A binder for this site on the protein with UniProt accession Q6MZZ7 has to reconcile several kinds of chemistry. Aromatic and aliphatic side chains offer surface to bury, but they lie among acidic groups and loop backbone that need polar partners once water is displaced. The binder considered here is a 126-residue nanobody.

Target sequence: TFKDETFPAADSSIGQKLLQEKRLSNVIWKRPQDLPGGPPHFILDDISRFDIQQGGAADCWFLAALGSLTQNPQYRQKILMVQSFSHQYAGIFRFRFWQCGQWVEVVIDDRLPVQGDKCLFVRPRHQNQEFWPCLLEKAYAKLLGSYSDLHYGFLEDALVDLTGGVITNIHLHSSPVDLVKAVKTATKAGSLITCATPSGPTDTAQAMENGLVSLHAYTVTGAEQIQYRRGWEEIISLWNPWGWGEAEWRGRWSDGSQEWEETCDPRKSQLHKKREDGEFWMSCQDFQQKFIAMFICSEI

Starting nanobody: QVQLVESGGGLVQPGGSLRLSCAASGFTSYPFRAYTLGWFRQAPGQGLEAVAAITHSGGRTYYADSVKGRFTISRDNSKNTLYLQMNSLRAEDTAVYYCAAHGYFGTYDTDMYDYWGQGTLVTVSS

Backbone model:
Amino acid sequence: TFKDETFPAADSSIGQKLLQEKRLSNVIWKRPQDLPGGPPHFILDDISRFDIQQGGAADCWFLAALGSLTQNPQYRQKILMVQSFSHQYAGIFRFRFWQCGQWVEVVIDDRLPVQGDKCLFVRPRHQNQEFWPCLLEKAYAKLLGSYSDLHYGFLEDALVDLTGGVITNIHLHSSPVDLVKAVKTATKAGSLITCATPSGPTDTAQAMENGLVSLHAYTVTGAEQIQYRRGWEEIISLWNPWGWGEAEWRGRWSDGSQEWEETCDPRKSQLHKKREDGEFWMSCQDFQQKFIAMFICSEI
Amino acid sequence: QVQLVESGGGLVQPGGSLRLSCAASGFTSYPFRAYTLGWFRQAPGQGLEAVAAITHSGGRTYYADSVKGRFTISRDNSKNTLYLQMNSLRAEDTAVYYCAAHGYFGTYDTDMYDYWGQGTLVTVSS
Repeated sequence: TFKDETFPAADSSIGQKLLQEKRLSNVIWKRPQDLPGGPPHFILDDISRFDIQQGGAADCWFLAALGSLTQNPQYRQKILMVQSFSHQYAGIFRFRFWQCGQWVEVVIDDRLPVQGDKCLFVRPRHQNQEFWPCLLEKAYAKLLGSYSDLHYGFLEDALVDLTGGVITNIHLHSSPVDLVKAVKTATKAGSLITCATPSGPTDTAQAMENGLVSLHAYTVTGAEQIQYRRGWEEIISLWNPWGWGEAEWRGRWSDGSQEWEETCDPRKSQLHKKREDGEFWMSCQDFQQKFIAMFICSEI
Repeated sequence: QVQLVESGGGLVQPGGSLRLSCAASGFTSYPFRAYTLGWFRQAPGQGLEAVAAITHSGGRTYYADSVKGRFTISRDNSKNTLYLQMNSLRAEDTAVYYCAAHGYFGTYDTDMYDYWGQGTLVTVSS
């Protein structure tokens, strides 16, 4: 099986910031077939943002962009090539990123850094069975230099590195914006959409009482006008790349809220799916108050 | 209110160097170490141009193509100060340079910055 000499299964590939911050010593690297669980898959079923679960790197800026990319078949196909742990398997995986005006192929081996039997960074879903997000994160770490180099990057960079596109930035507190129109137009065009919360009381992401995470990036997954009482409200859906329900919005239009019980909109069951997967709705009014920036990445 | 004060501008010959500083104070909502910071410039009769930006942790930087390799952005969180080291200066670098900040990670777009200094003039001429 392949062993990558340029990004080896060693502390240098993790980088000093994370080794020190997490107090890591004697990190073990394992191939997916050596982890507990069933046979490993590159992709199990279909590609979905719900396959992504952020781990120990502070790379929500990349994972939020990736979450949006999973909804665009052309970029998915470009980034995630057909690969497997069975057919012609040699422990080698390939990904593409946009760099300096061209698509660059990044090649890795499939040795992942673990502690015990758990991946340190992005974690495989389905009880250690689906590995494309873990391997893609490793490839991006290699491109940037190490897993430590994933620490809090620029949102524009992740969007461009995945698409080669152009960025429109929206300051949510200083720009009038029709959020529903903007999100629907961008989604129809196949654009990637991410957003960010402001800093909190520290310089790291923290879950807040309202269920949002400070200093954090989310994927924008949709926006709608919804019938409510005798009028209409605007709502927006977001996905948290942490990938779990305990850090979801708790205010208006959150999962299980009174607003969902009271709406007579015929699309209610289509829009409101109660799952603990990091995806939630909130009113556009609350979104514009609690978030500071939205980024739309469009094809040239 | 966050206040940003630039210093270190002046007249310099082509090929010379300058170091700009930006002193930050007045933090109420977030500490200095939680802000993304940037340097922007405006030449006479021109629009505002992003020069460099640095994330709150200092782990990632952005540079405009026109200054890449010549300018270095850095920050000292213990002194609440942002720096721009400018080497190999050219006439085209003549501009008023502004320090700016915003309270989240991850942008170098001028329209996304909330707090701005008053600017310091850099003139590069023989």

All structures and outcomes are computed predictions rather than measurements, and real binding may differ. Numbering is sequential along each chain, not by an antibody scheme. Each mutant is made from, and compared with, the working design, meaning the best so far.

## Mutant 1

The predicted affinity conferred by I54V/H56N probably trails that of the starting design. In CDR2, Asn56 keeps the histidine's hydrogen bond to the backbone of target Asp203 but gives up its packing against target Tyr152, Asp203 and Leu215. Binder residue 54 only grazes target Phe154 in either form, so the missing ring is the likelier cause.

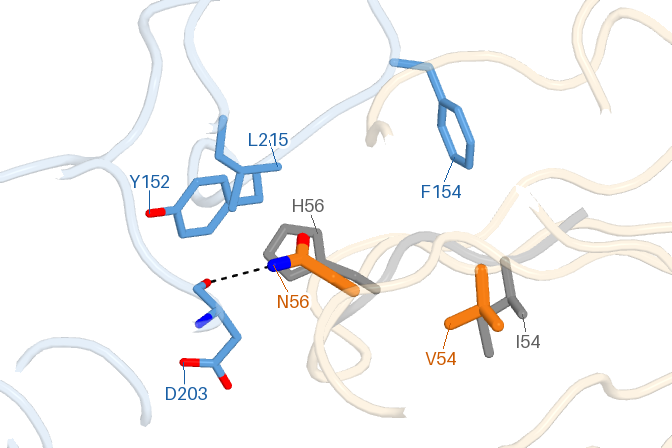
H56N and I54V near target Tyr152, Phe154, Asp203 and Leu215, with old side chains gray, new ones orange and target residues blue. Dashes in these pictures mark polar contacts in a single prediction; the text goes by what most predictions agree on, which may be fewer bonds.

## Mutant 2

With T61V/F105W, the modelled hold on the target is essentially unchanged. In CDR3, Trp105 occupies the same pocket as phenylalanine, lined by target Cys60, Trp61, Tyr152, Leu155 and Leu215, and trades His216 and Ala217 for Ala196. Binder Ala34 and Gly103 lose hydrogen bonds to target Ser199 while binder Tyr104 gains others to that loop, perhaps in compensation. CDR2 position 61 stays peripheral.

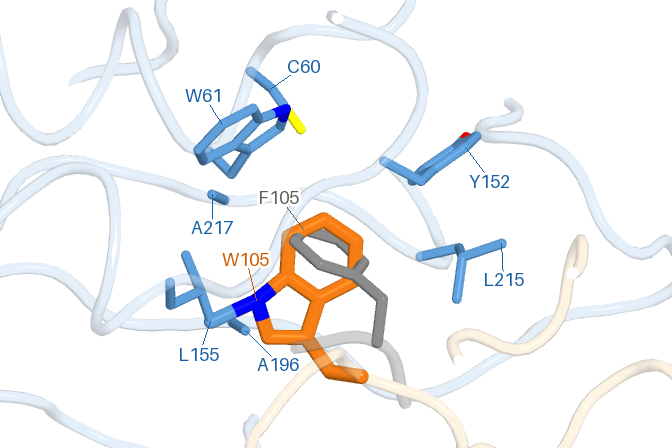
F105W among target Cys60, Trp61, Tyr152, Ala196 and Leu215.

## Mutant 3

Should F105Y/D109Y be made, recognition of the target is expected to improve. Binder Tyr105 keeps most of the pocket packing, and adds hydrogen bonds from its hydroxyl to the backbone of target Ala58 and between its own backbone and that of target Thr197. Further along CDR3, Tyr109 exchanges a hydrogen bond to target Asn169 for packing against Glu156, Ile167 and Asn169, and removes a negative charge near an acidic surface. Either replacement could be responsible, and both enter the working design.

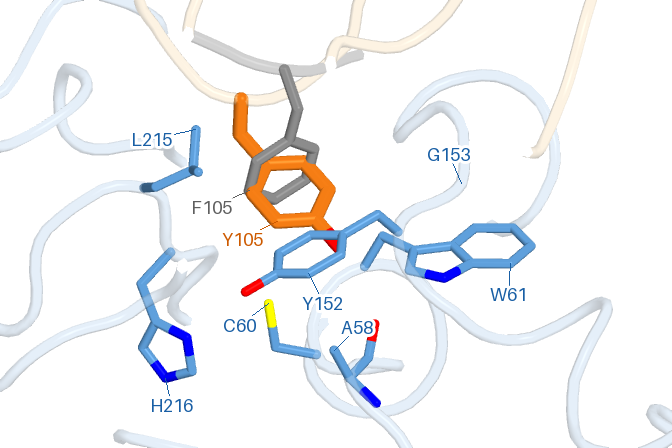
F105Y with target Ala58, Cys60, Trp61, Tyr152 and His216.

## Mutant 4

According to the structural model, Y30L/H56D decreases binding. In CDR1, Leu30 still meets target Ser199 but no longer reaches Gly200. Binder Asp56 forfeits both the packing and the hydrogen bond of the histidine, and its carboxylate may be repelled by target Asp203. This agrees with mutant 1, although neither isolates position 56.

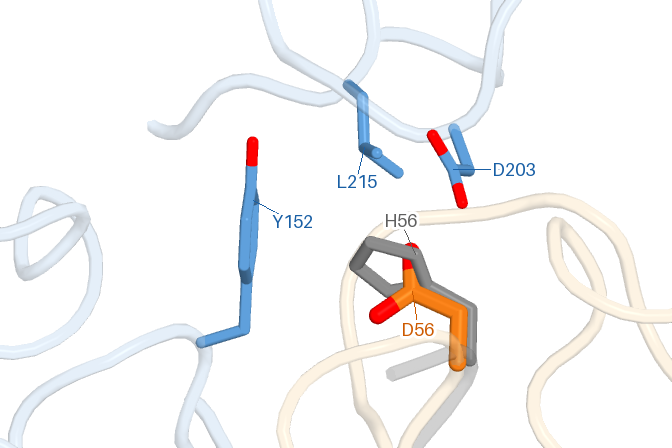
H56D beside target Tyr152, Asp203 and Leu215.

## Mutant 5

The computed affinity with Y105F/G106Q falls far below that of the working design. The mutant cannot be placed reliably, so its contacts are unknown. Binder Gly106 had formed a main-chain hydrogen bond with target Leu155, a close approach that may leave no room for glutamine. The hydroxyl of binder Tyr105 is removed at the same time.

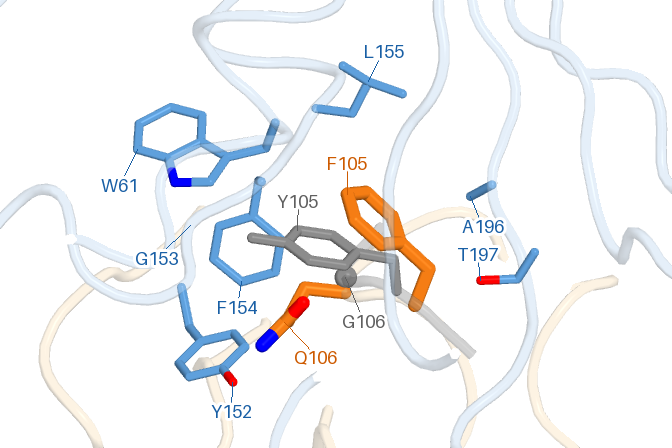
Y105F and G106Q with target Trp61, Tyr152, Phe154, Leu155 and Thr197.

## Mutant 6

With Y105F/D114R, the predicted hold on the target loosens sharply, and no trustworthy binding geometry emerges. Asp114 in CDR3 had been hydrogen-bonded to target His171. Arginine is longer, oppositely charged and a poor substitute as an acceptor, which plausibly compounds the loss of the pocket hydroxyl.

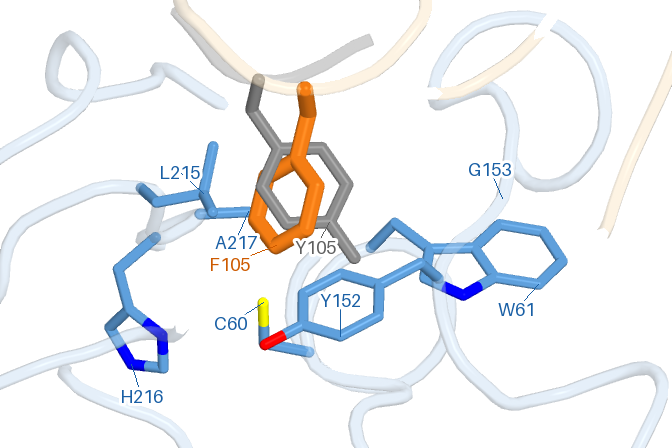
Y105F among target Cys60, Trp61, Tyr152 and His216.

## Mutant 7

Should Y105F/M112Q be made, recognition is predicted to deteriorate severely, again leaving the complex uncertain. Met112 in CDR3 had rested against target Asn169, Ile170, His171 and Ala293, where a polar amide may be costlier to bury. Mutants 5 to 7 all share Y105F, however. The starting design accommodates Phe105, which casts suspicion on the accompanying replacements, but Y105F is never tested alone in the presence of binder Tyr109.

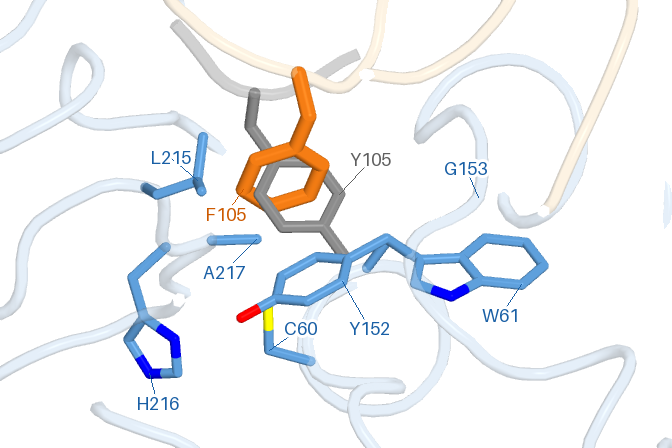
Y105F with target Trp61, Gly153, Leu215 and Ala217.

## Mutant 8

In the structural model, A34T/G103P increases binding. In CDR1, Thr34 retains the backbone hydrogen bond to target Ser199 and the contact with Asp203, and its hydroxyl now bonds to Ser199 as well. In CDR3, Pro103 preserves glycine's backbone bonds to the same serine and may stiffen the loop in a suitable shape. Their contributions cannot be separated, and both are carried forward.

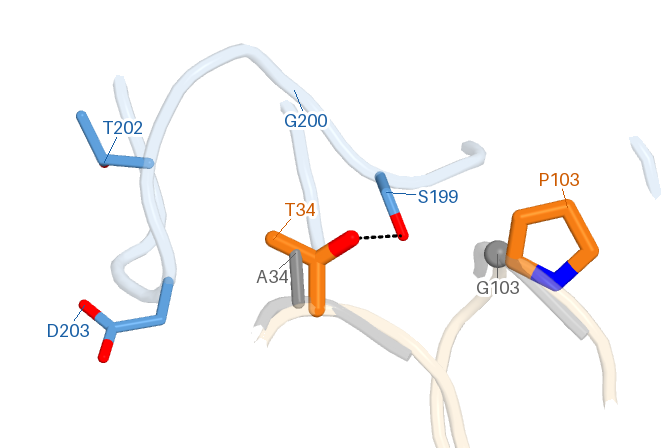
A34T and G103P beside target Ser199, Gly200, Thr202 and Asp203.

## Mutant 9

The affinity expected from Y104V roughly equals that of the working design. Tyr104 in CDR3 lies against target Pro198, Ile292 and Ala293, whereas valine touches Ala196, Pro198 and Ile292. The aromatic ring apparently offers little net advantage here, and the working design stands.

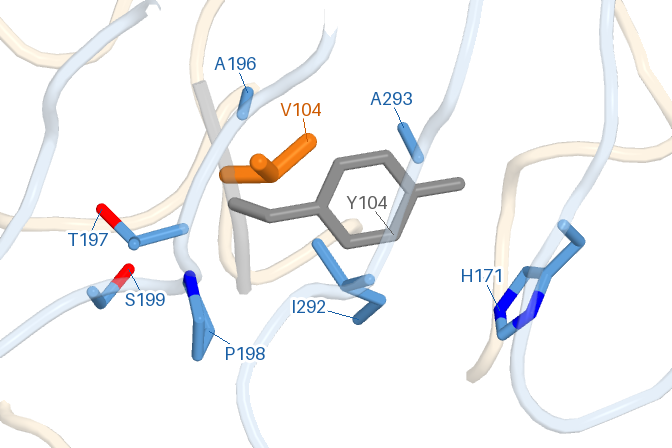
Y104V near target Ala196, Pro198, Ile292 and Ala293.

## Mutant 10

With Y104I, the computed hold on the target stays about the same. Isoleucine keeps contact with target Ile292 and Ala293 but not Pro198. Binder Tyr105 regains its bond to target Ala58, which has lapsed in the working design, while binder Thr34 loses its side-chain bond to target Ser199. These shifts may cancel, and the replacement is not retained.

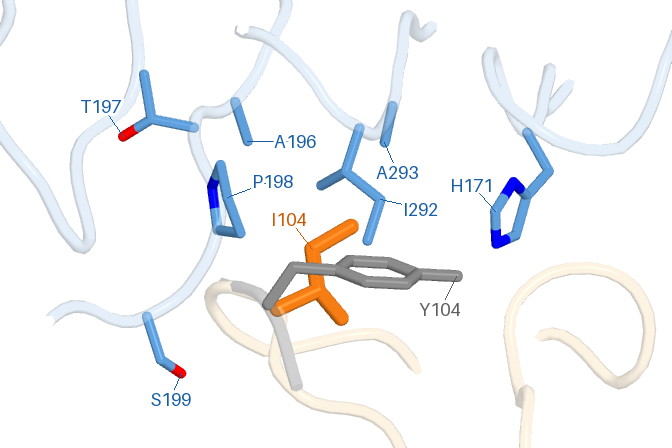
Y104I near target Pro198, Ser199, Ile292 and Ala293.

## Mutant 11

Should R60D/P103G be made, recognition is expected to deteriorate greatly, with no dependable placement of the binder. Arg60 in CDR2 had packed against target Leu144, Gly153 and Phe154, and in the starting design it forms a salt bridge with target Asp157. Aspartate is shorter and would bring like charges together. Because earlier designs tolerate Gly103, the charge reversal seems the stronger suspect, though losing proline may contribute.

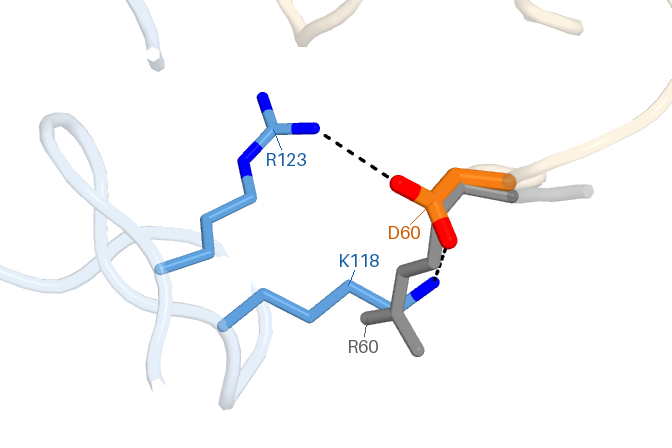
R60D with target Lys118 and Arg123, the previous binder superposed on the mutant's pose.

## Mutant 12

According to the model, Y104G greatly increases binding. Glycine abandons the side-chain packing against target Pro198, Ile292 and Ala293 and makes a backbone hydrogen bond to target Ser199. Binder Thr34 also reaches target Thr202, and binder Tyr105 bonds to target Ala58, but Y104V produces both of those contacts without benefit. Since tyrosine, valine and isoleucine perform alike, glycine probably permits a backbone conformation or close fit that all three hinder. Y104G joins the working design.

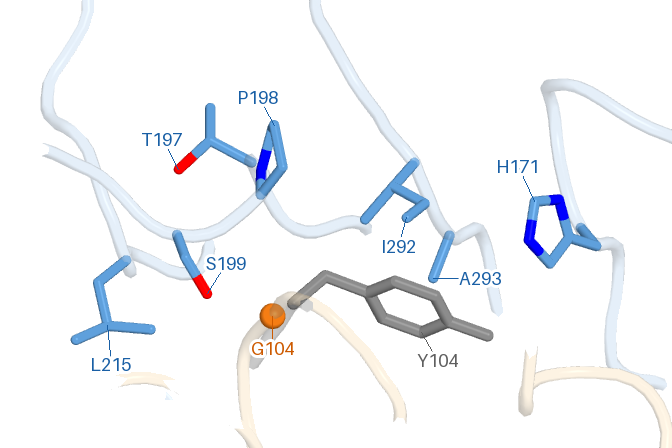
Y104G near target Thr197, Pro198, Ser199 and Ile292.

## Mutant 13

The modelled affinity conferred by I54L/M112S trails that of the working design. Binder Ser112 gains a hydrogen bond to target Asn169 but cannot cover the surface that methionine spans across Asn169, Ile170, His171 and Ala293. Binder residue 54 remains at the fringe of target Phe154, so the lost packing is the more plausible explanation.

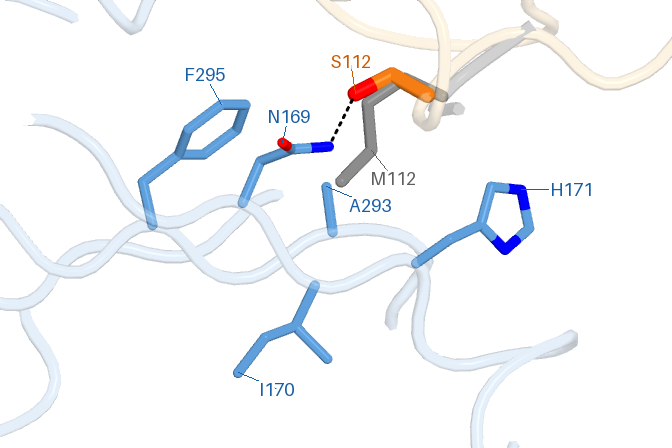
M112S beside target Asn169, Ile170, His171 and Ala293.

## Mutant 14

With R33W/H56M, the predicted hold on the target loosens drastically. Arg33 in CDR1 and His56 in CDR2 had both engaged target Asp203. The nanobody now sits differently, with Trp33 against target Met208, Glu209 and Arg250, and Met56 against target Ala207 and Glu246. Exchanging two polar partners of the aspartate for hydrophobic residues may remove an anchor for the original orientation.

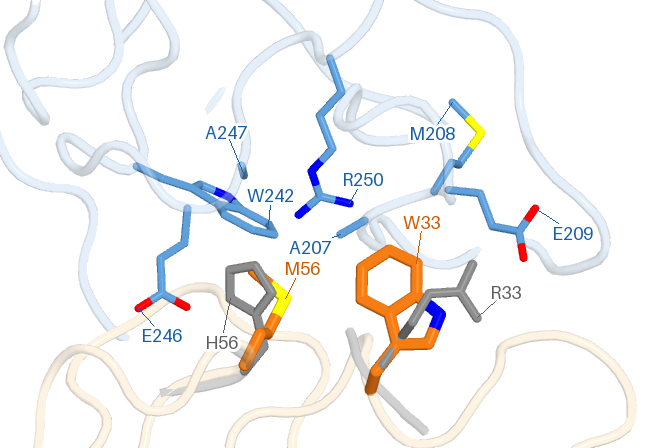
H56M and R33W with target Ala207, Met208, Glu209, Glu246 and Arg250, the previous binder superposed on the mutant's pose.

## Final design

The best design overall is mutant 12, which carries A34T/G103P/Y104G/F105Y/D109Y. Its interface is modelled with confidence, and its predicted binding far exceeds that of the starting nanobody.

Final sequence: QVQLVESGGGLVQPGGSLRLSCAASGFTSYPFRTYTLGWFRQAPGQGLEAVAAITHSGGRTYYADSVKGRFTISRDNSKNTLYLQMNSLRAEDTAVYYCAAHPGYGTYYTDMYDYWGQGTLVTVSS

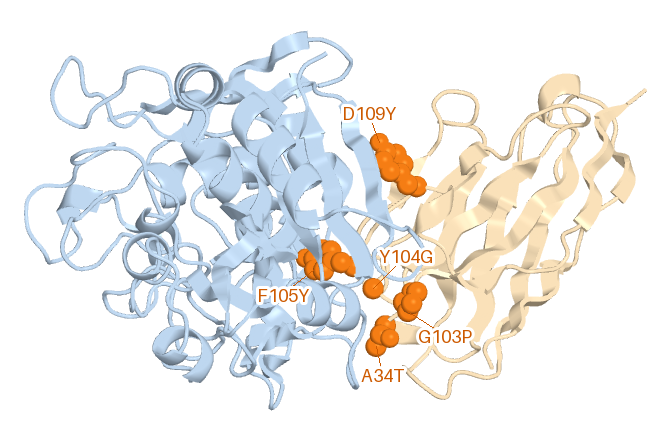
The final complex, with the target pale blue, the binder pale orange and side chains that differ from the start as orange spheres.

## What the target asks of a binder

The predictions favor a CDR3 that places an aromatic residue at 105 in the pocket around target Trp61, with tyrosine also able to bond to the backbone of target Ala58. Around it, binder Pro103, Gly104 and Gly106 present main chain to target Ser199 and Leu155, supported by the small hydroxyl side chain of binder Thr34. Glycine at 104 is the only gain traced to a single replacement.

Binder Thr107, Tyr108 and Tyr109 meet target Glu156 and Asp157 with uncharged hydrogen-bonding groups and rings. The target strand bearing His171 appears to suit a long nonpolar side chain at binder position 112 and an acceptor at 114. In CDR2, the favored designs keep histidine at 56, which both packs and hydrogen-bonds, and arginine at 60 near target Asp157.

Bulk at binder position 104 is best avoided. On the less direct evidence of paired replacements, the predictions also disfavor acidic residues at 56 or 60, a large side chain at 106, polar residues at 112, a positive charge at 114, and hydrophobic substitutes for the binder residues that flank target Asp203.